A tyrosine on a strand of TusB, a subunit of a gammaproteobacterial sulfurtransferase complex, offers a binder both an aromatic face and a hydroxyl. To one side of it lies a helix, and to the other a valine, a histidine and an acidic loop. The binder here is a nanobody, numbered sequentially along its chain. All structures and binding outcomes below are computed, and none comes from an experiment.

Target: MPQLHLLNKFADHPRFTQCLNQTHAGDSIALTESGVLALPTGINWPEDVVIYALSADLEARGLSPLELPPFVHVIGYEQLVDLTLSTDKVVCW

Starting nanobody: QVQLQESGGGLVQAGGSLRLSCAASGTSRSIYRMGWYRQAPGKEREFVATIVDTVLKNYADSVKGRFTISRDNAKNTVYLQMNSLKPEDTAVYYCAVSLSPRNPDYNAMDYWGQGTQVTVSS

In silico complex, binder last:
């Protein structure tokens, strides 16, 4: 059953690596808070996983959508809430 | 590999409604993006709507506010609710899917259905 992973840690945090290692094909990762800072750093995101980034957190940190990998979906708070409500299993990291 | 079967097309008067369905089969992989496209006689195929998960929806400007895309992931089925239909909506409607979340181009879909005819009379 696909899971939604909420990840608010930067790439140097142990929970960040744990999240990526626990993510399976068909899962989604939503990056919030400090997690969005990992997007321009060139890390290898899991291949069969949808990547979302919260627009408010990108704006707060001065990140342009143009600086992100092209496959990242920028979403607002309402879309993030809708994702959590539509997913049977949500994992917070 | 992936087989797509559209249904729900037909003839309807202007102002009417239709609901299209498309069931995907033949894969155990999660389907990333599902979408609807249409082709009118003498025109190129054009984007109508796409959906990622159940919530990330995109529409062509010409159908915004009239069409609603949705999907049932348990059934691998995508729907297009078409309201306030106009004669210019007349076309063959195609279902398409993409399996890879790394392809950002929604026009580069991996698998296509055979199409279902929608005809809107004035």
């Amino acid at each position: 059953m696909p899971q939604l992973h909420l990840l608010n840690k930067f790439a140097d945090h142990p929970r960040f690596t744990q999240c990526l290692n626990q993510t399976h094909a068909g899962d989604s990762i939503a990056l919030t808070e400090s997690g969005v800072l990992a997007l321009p750093t060139g890390i290898n995101w899991p291949e069969d996983v949808v990547i979302y980034a919260l627009s408010a957190d990108l704006e707060a940190r001065g990140l342009s959508p143009l600086e992100l990998p092209p496959f990242v979906h920028v979403i607002g708070y309402e879309q993030l809430v809708d994702l959590t409500l539509s997913t049977d299993k949500v994992v917070c990291w | 590999q992936v087989q797509l079967q559209e249904s729900g097309g037909g003839l309807v008067q202007a102002g009417g409604s239709l609901r299209l369905s498309c069931a995907a089969s033949g894969t155990s992989r999660s389907i990333y993006r599902m979408g609807w496209y249409r082709q009118a006689p003498g025109k190129e195929r054009e984007f109508v709507a796409t959906i990622v998960d159940t919530v990330l929806k995109n529409y062509a400007d010409s159908v915004k506010g009239r069409f609603t895309i949705s999907r049932d992931n348990a059934k691998n089925t995508v729907y297009l609710q078409m309201n306030s239909l106009k004669p210019e909506d007349t076309a063959v409607y195609y279902c398409a899917v993409s399996l890879s979340p790394r392809n950002p181009d929604y026009n580069a879909m991996d698998y296509w259905g055979q199409g279902t005819q929608v005809t809107v009379s004035s």

The starting nanobody is the initial reference, and each design is built on and compared with the best so far. Its CDR1 reaches target D48, V50 and H73, its CDR2 covers target Y52 and the helix, and its CDR3 lies along the acidic loop.

P101N, in CDR3, is predicted to bind much more weakly. The proline rests against target D48, V49 and V50, whereas the asparagine version finds no reliable docking position. Losing the ring's rigidity may matter in this setting.

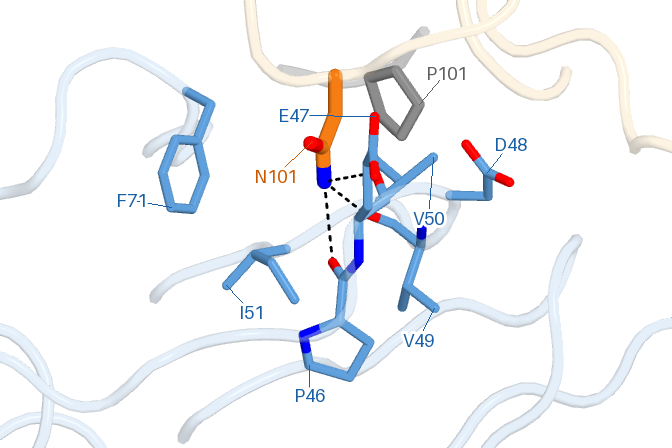
Binder P101N near target P46 to I51 and F71, with the old side chain gray, the new one orange and target residues blue. These views use one predicted model apiece and draw its polar contacts as dashes; some don't hold up in repeat predictions, and the text doesn't count them.

Y32L, in CDR1, underperforms badly in silico. The tyrosine contacts target V50 and hydrogen-bonds to H73. Leucine can supply a nonpolar surface but no such bond, and the complex becomes uncertain.

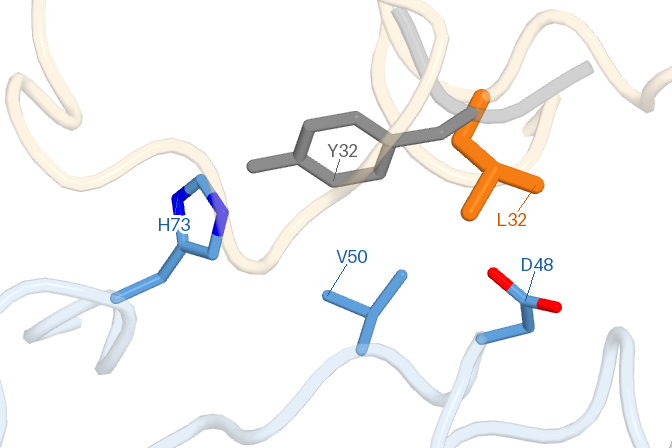
Binder Y32L beside target D48, V50 and H73.

With T54V/P101N, the modelled interface deteriorates sharply. Valine lacks the hydroxyl that links binder T54 to target S86, and the proline's packing goes too. No dependable pose emerges, but P101N does that alone, so the effect of T54V is unknown.

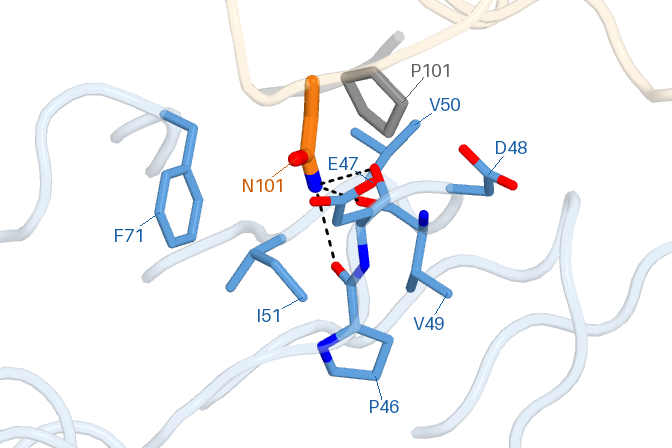
Binder P101N with target P46 to I51 and F71.

L56N, in CDR2, is predicted to be very damaging. Leucine sits against target Y52, H73 and I75, while asparagine yields no trustworthy complex. An amide is probably a poor match for this largely nonpolar patch.

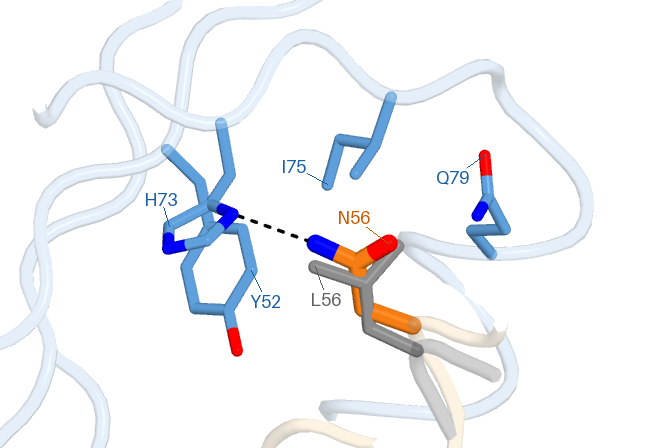
Binder L56N among target Y52, H73, I75 and Q79.

P101G also falls far behind in silico. Glycine removes the ring that meets target D48 to V50 and frees the backbone, either of which could explain why the nanobody cannot be placed with confidence.

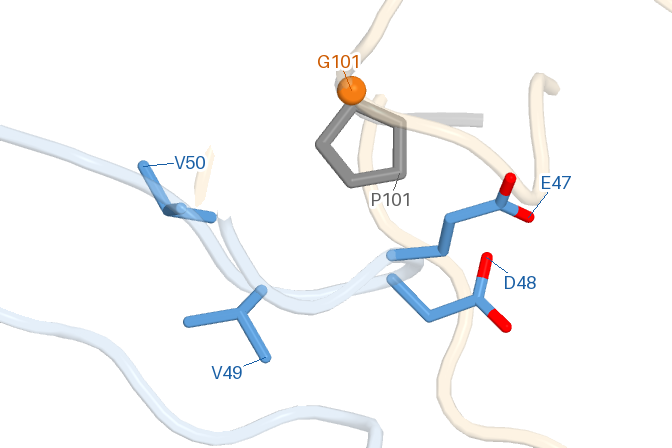
Binder P101G next to target E47 to V50.

V55I/L56I/P101N is predicted to bind more tightly and becomes the reference. Binder I55 keeps target L83 and exchanges D82 for Y52 and Q79, while binder I56 keeps Y52 and H73 but leaves I75. Binder N101 hydrogen-bonds to the target backbone at P46, E47 and V49, and nestles against E47 and F71. An amide suits exposed backbone because it both donates and accepts hydrogen bonds.

Elsewhere, binder V52 gains target V50 and H73, and binder D53 bonds to target S28, while the salt bridge from binder R29 to target D48 is among the losses. Since P101N alone scores so differently, its effect seems to depend on CDR2, and the credit belongs to the combination.

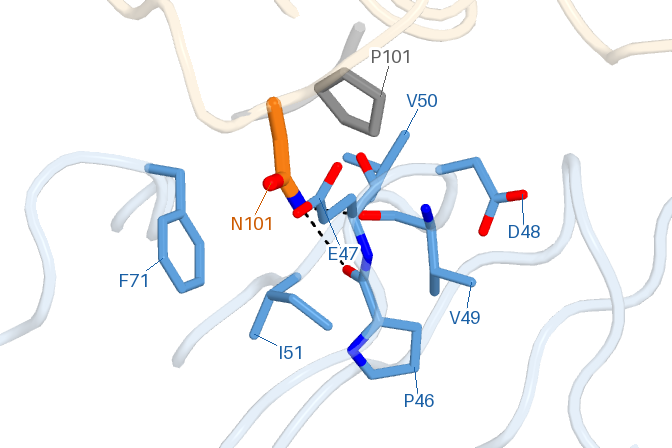
Binder P101N alongside target P46 to I51 and F71.

P104T, in CDR3, outperforms the reference in silico and is carried forward. The proline only grazes target P70, whereas threonine lies against both P70 and F71. The fuller contact with these rings plausibly accounts for the gain.

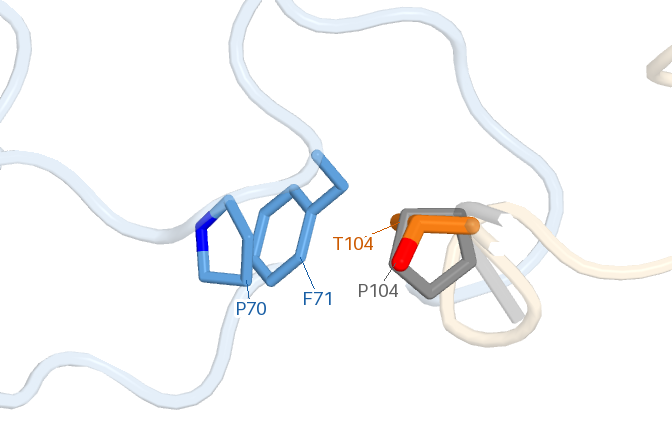
Binder P104T beside target P70 and F71.

N101K is predicted to weaken binding greatly. The asparagine's bonds to the target loop give way to an uncertain pose. Lysine might seem attractive near target E47 and D48, but its long side chain probably cannot reproduce the amide's close fit to the backbone.

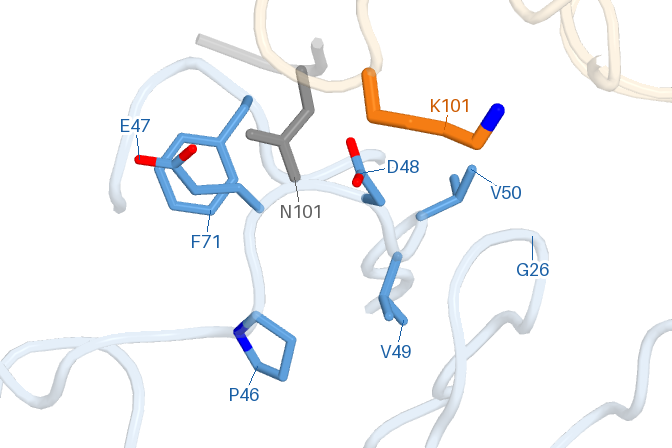
Binder N101K near target G26, P46 to V50 and F71.

With I55V/S100N, the modelled interface deteriorates. Binder V55 touches target D82 in place of Q79, and N100 makes no lasting contact where serine brushed target E47. The binder's R29 salt bridge and T54 hydrogen bond return, but its D53 loses the bond to target S28 and its packing on target Y52. Neither replacement can be singled out.

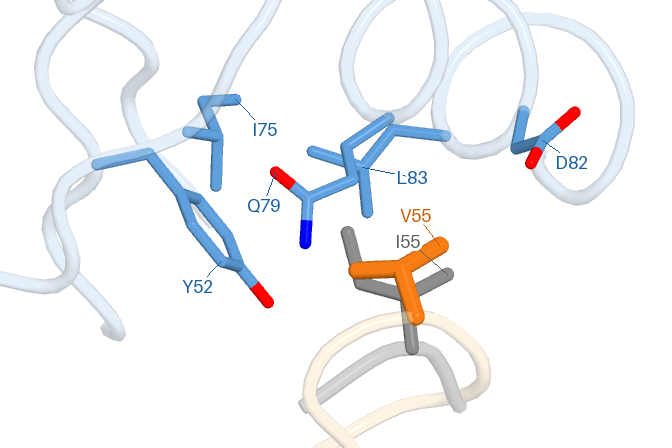
Binder I55V with target Y52, I75, Q79, D82 and L83.

I55F underperforms in silico. Phenylalanine meets the same target residues as isoleucine, Y52, Q79 and L83, but binder D53 again loses its S28 bond and Y52 packing. The larger ring may nudge CDR2 out of place.

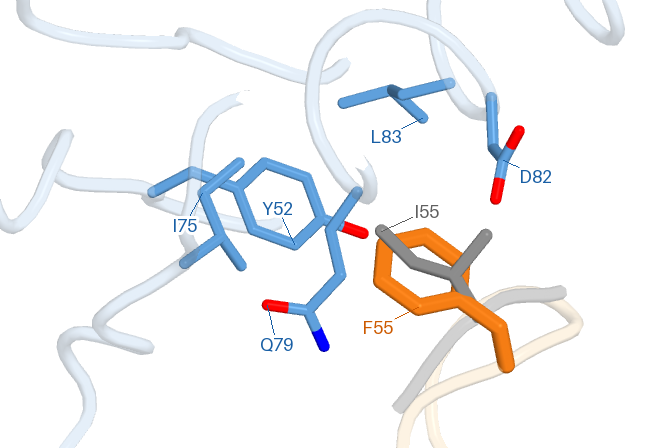
Binder I55F among target Y52, I75, Q79, D82 and L83.

V52I/I55V/I56L is predicted to bind far more weakly. Binder I52 keeps target V50 but loses H73, binder V55 loses Q79, and binder L56 has the same partners as isoleucine. Binder T54 regains its bond to target S86. These modest shifts do not explain so large a drop.

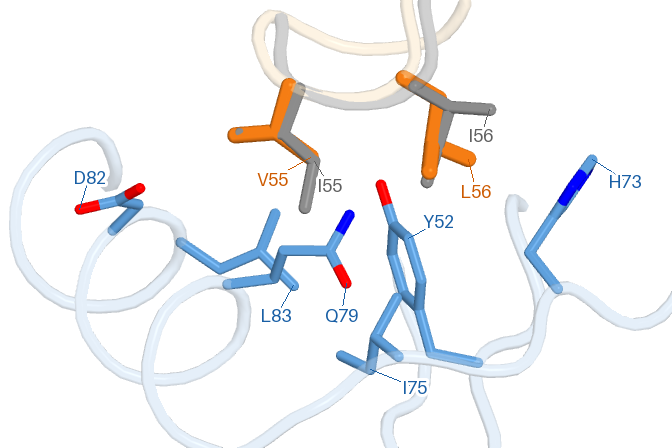
Binder I55V/I56L facing target Y52, H73, I75, Q79, D82 and L83.

Y32L, now on the newer reference, is predicted to be damaging. Leucine settles against target G26, D48, V49 and V50 but gives up the H73 hydrogen bond, and binder N101 loses a bond to the E47 backbone. Both tests suggest that nonpolar packing alone cannot replace the tyrosine.

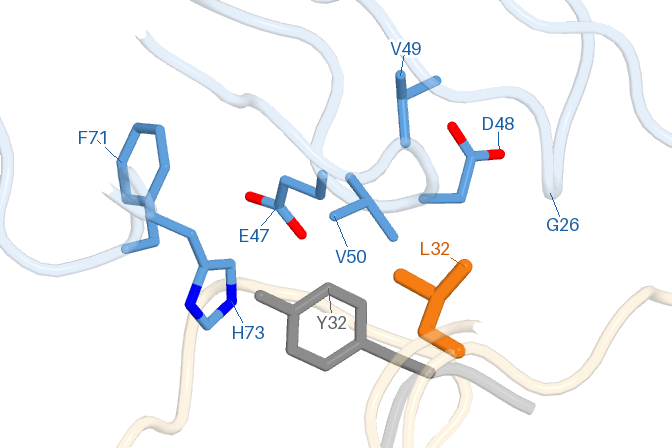
Binder Y32L near target G26, E47 to V50, F71 and H73.

With S30A/A108V, the modelled interface improves, making this the reference. In CDR1, serine only skims target A25 and G26, whereas alanine settles onto A25, a natural nonpolar pairing. Binder Y32 also gains target V49. Binder position 108, in CDR3, has no persistent target contact before or after, so any effect is presumably indirect, and the two replacements are not tested separately.

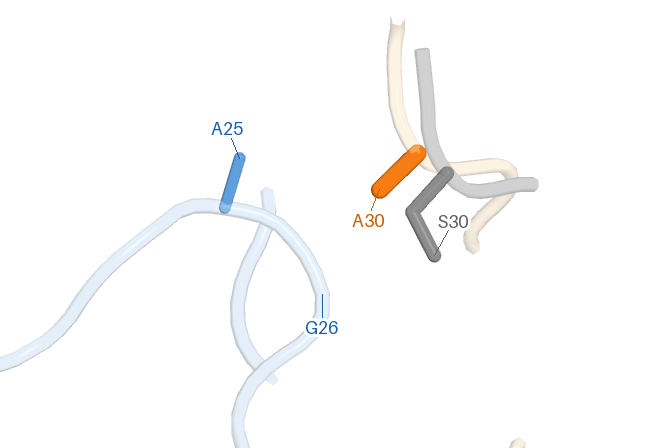
Binder S30A beside target A25 and G26.

I56T/S100Q/N101D underperforms heavily in silico, and the nanobody docks differently. Binder T56 leaves target Y52 and H73 for E78, Q79 and D82. Binder Q100 loses the hydrogen bond that serine now makes to target E47, and binder D101 leaves the acidic loop for target S55. Charge repulsion and a less hydrophobic CDR2 could both contribute.

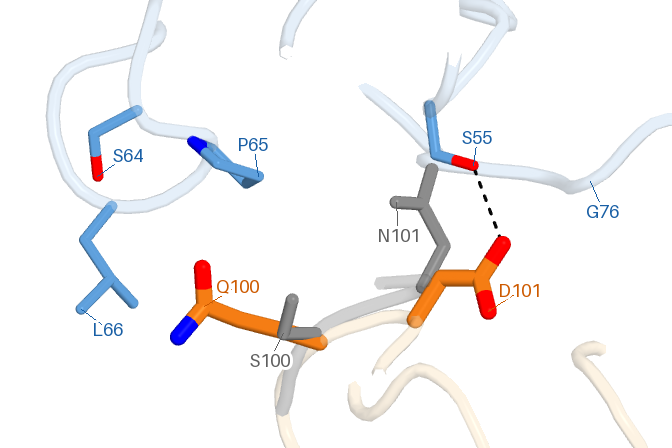
Binder N101D/S100Q near target S55, S64, P65, L66 and G76, with the old binder overlaid on the new pose.

T54I/I55V is predicted to bind more weakly. Binder I54 lies against target S86, which threonine hardly reaches in the reference, but binder V55 loses Q79. Packing of binder A30 on target A25, and of binder D53 on target Y52, also disappears. The losses appear to outweigh the added contact.

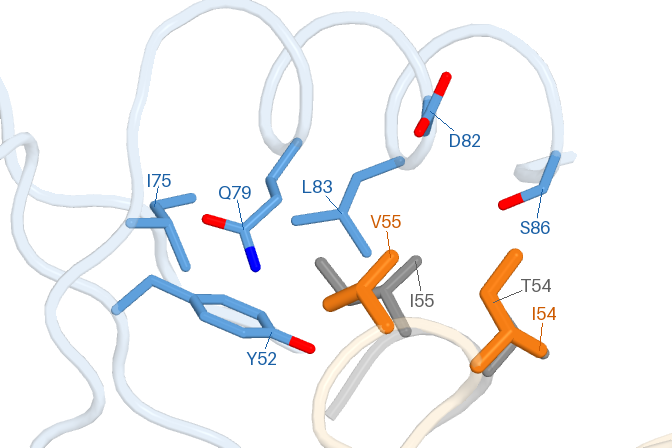
Binder T54I/I55V with target Y52, I75, Q79, D82, L83 and S86.

For N101Y, the modelled interface deteriorates. Tyrosine covers target D48 to V50, much as the original proline does, but lacks the asparagine's backbone bonds. Binder R102 picks up bonds to the target backbone at P46 and V49, while binder A30, Y32 and V52 each lose packing. The bulky ring may hold these neighbours away.

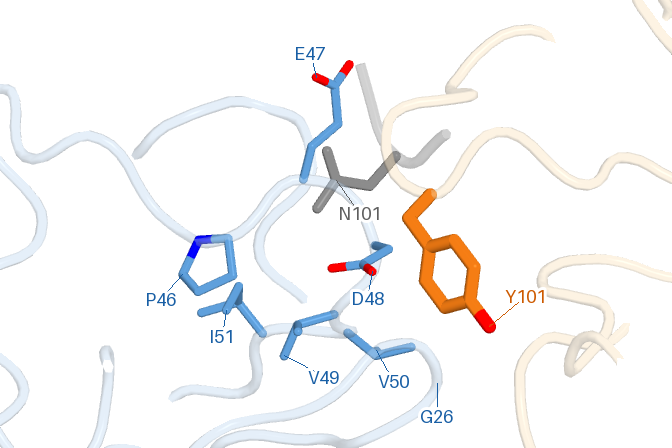
Binder N101Y near target G26 and P46 to I51.

The best design overall is S30A/V55I/L56I/P101N/P104T/A108V, which has a confidently modelled interface and is predicted to bind much more tightly than the starting nanobody.

Final nanobody: QVQLQESGGGLVQAGGSLRLSCAASGTSRAIYRMGWYRQAPGKEREFVATIVDTIIKNYADSVKGRFTISRDNAKNTVYLQMNSLKPEDTAVYYCAVSLSNRNTDYNVMDYWGQGTQVTVSS

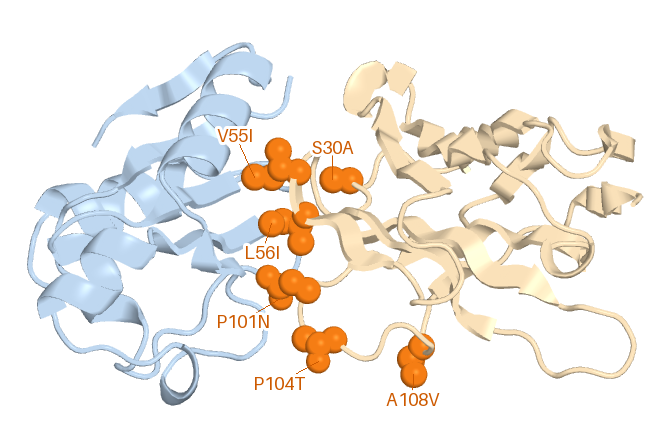
The whole final complex, with the target pale blue, the binder pale orange and side chains that differ from the start as orange spheres.

Around target Y52, H73 and L83, the predictions favor medium-sized hydrophobic side chains: isoleucine at binder positions 55 and 56, with binder V52 on target V50 and binder D53 bonding to target S28 and Y52. They also favor tyrosine at binder position 32, where it can both pack and hydrogen-bond to target H73.

Along the target's acidic loop, they favor hydrogen bonding from binder S100, N101 and R102, with asparagine at 101 preferred only alongside the CDR2 isoleucines. At the edges, binder T104 suits target P70, and binder A30, tested only with V108, suits target A25. The predictions argue against leucine at binder position 32, phenylalanine at 55, polar residues at 56, and glycine, charged or bulky residues at 101. Every design that returns position 55 to valine also underperforms in silico, though always with other replacements present.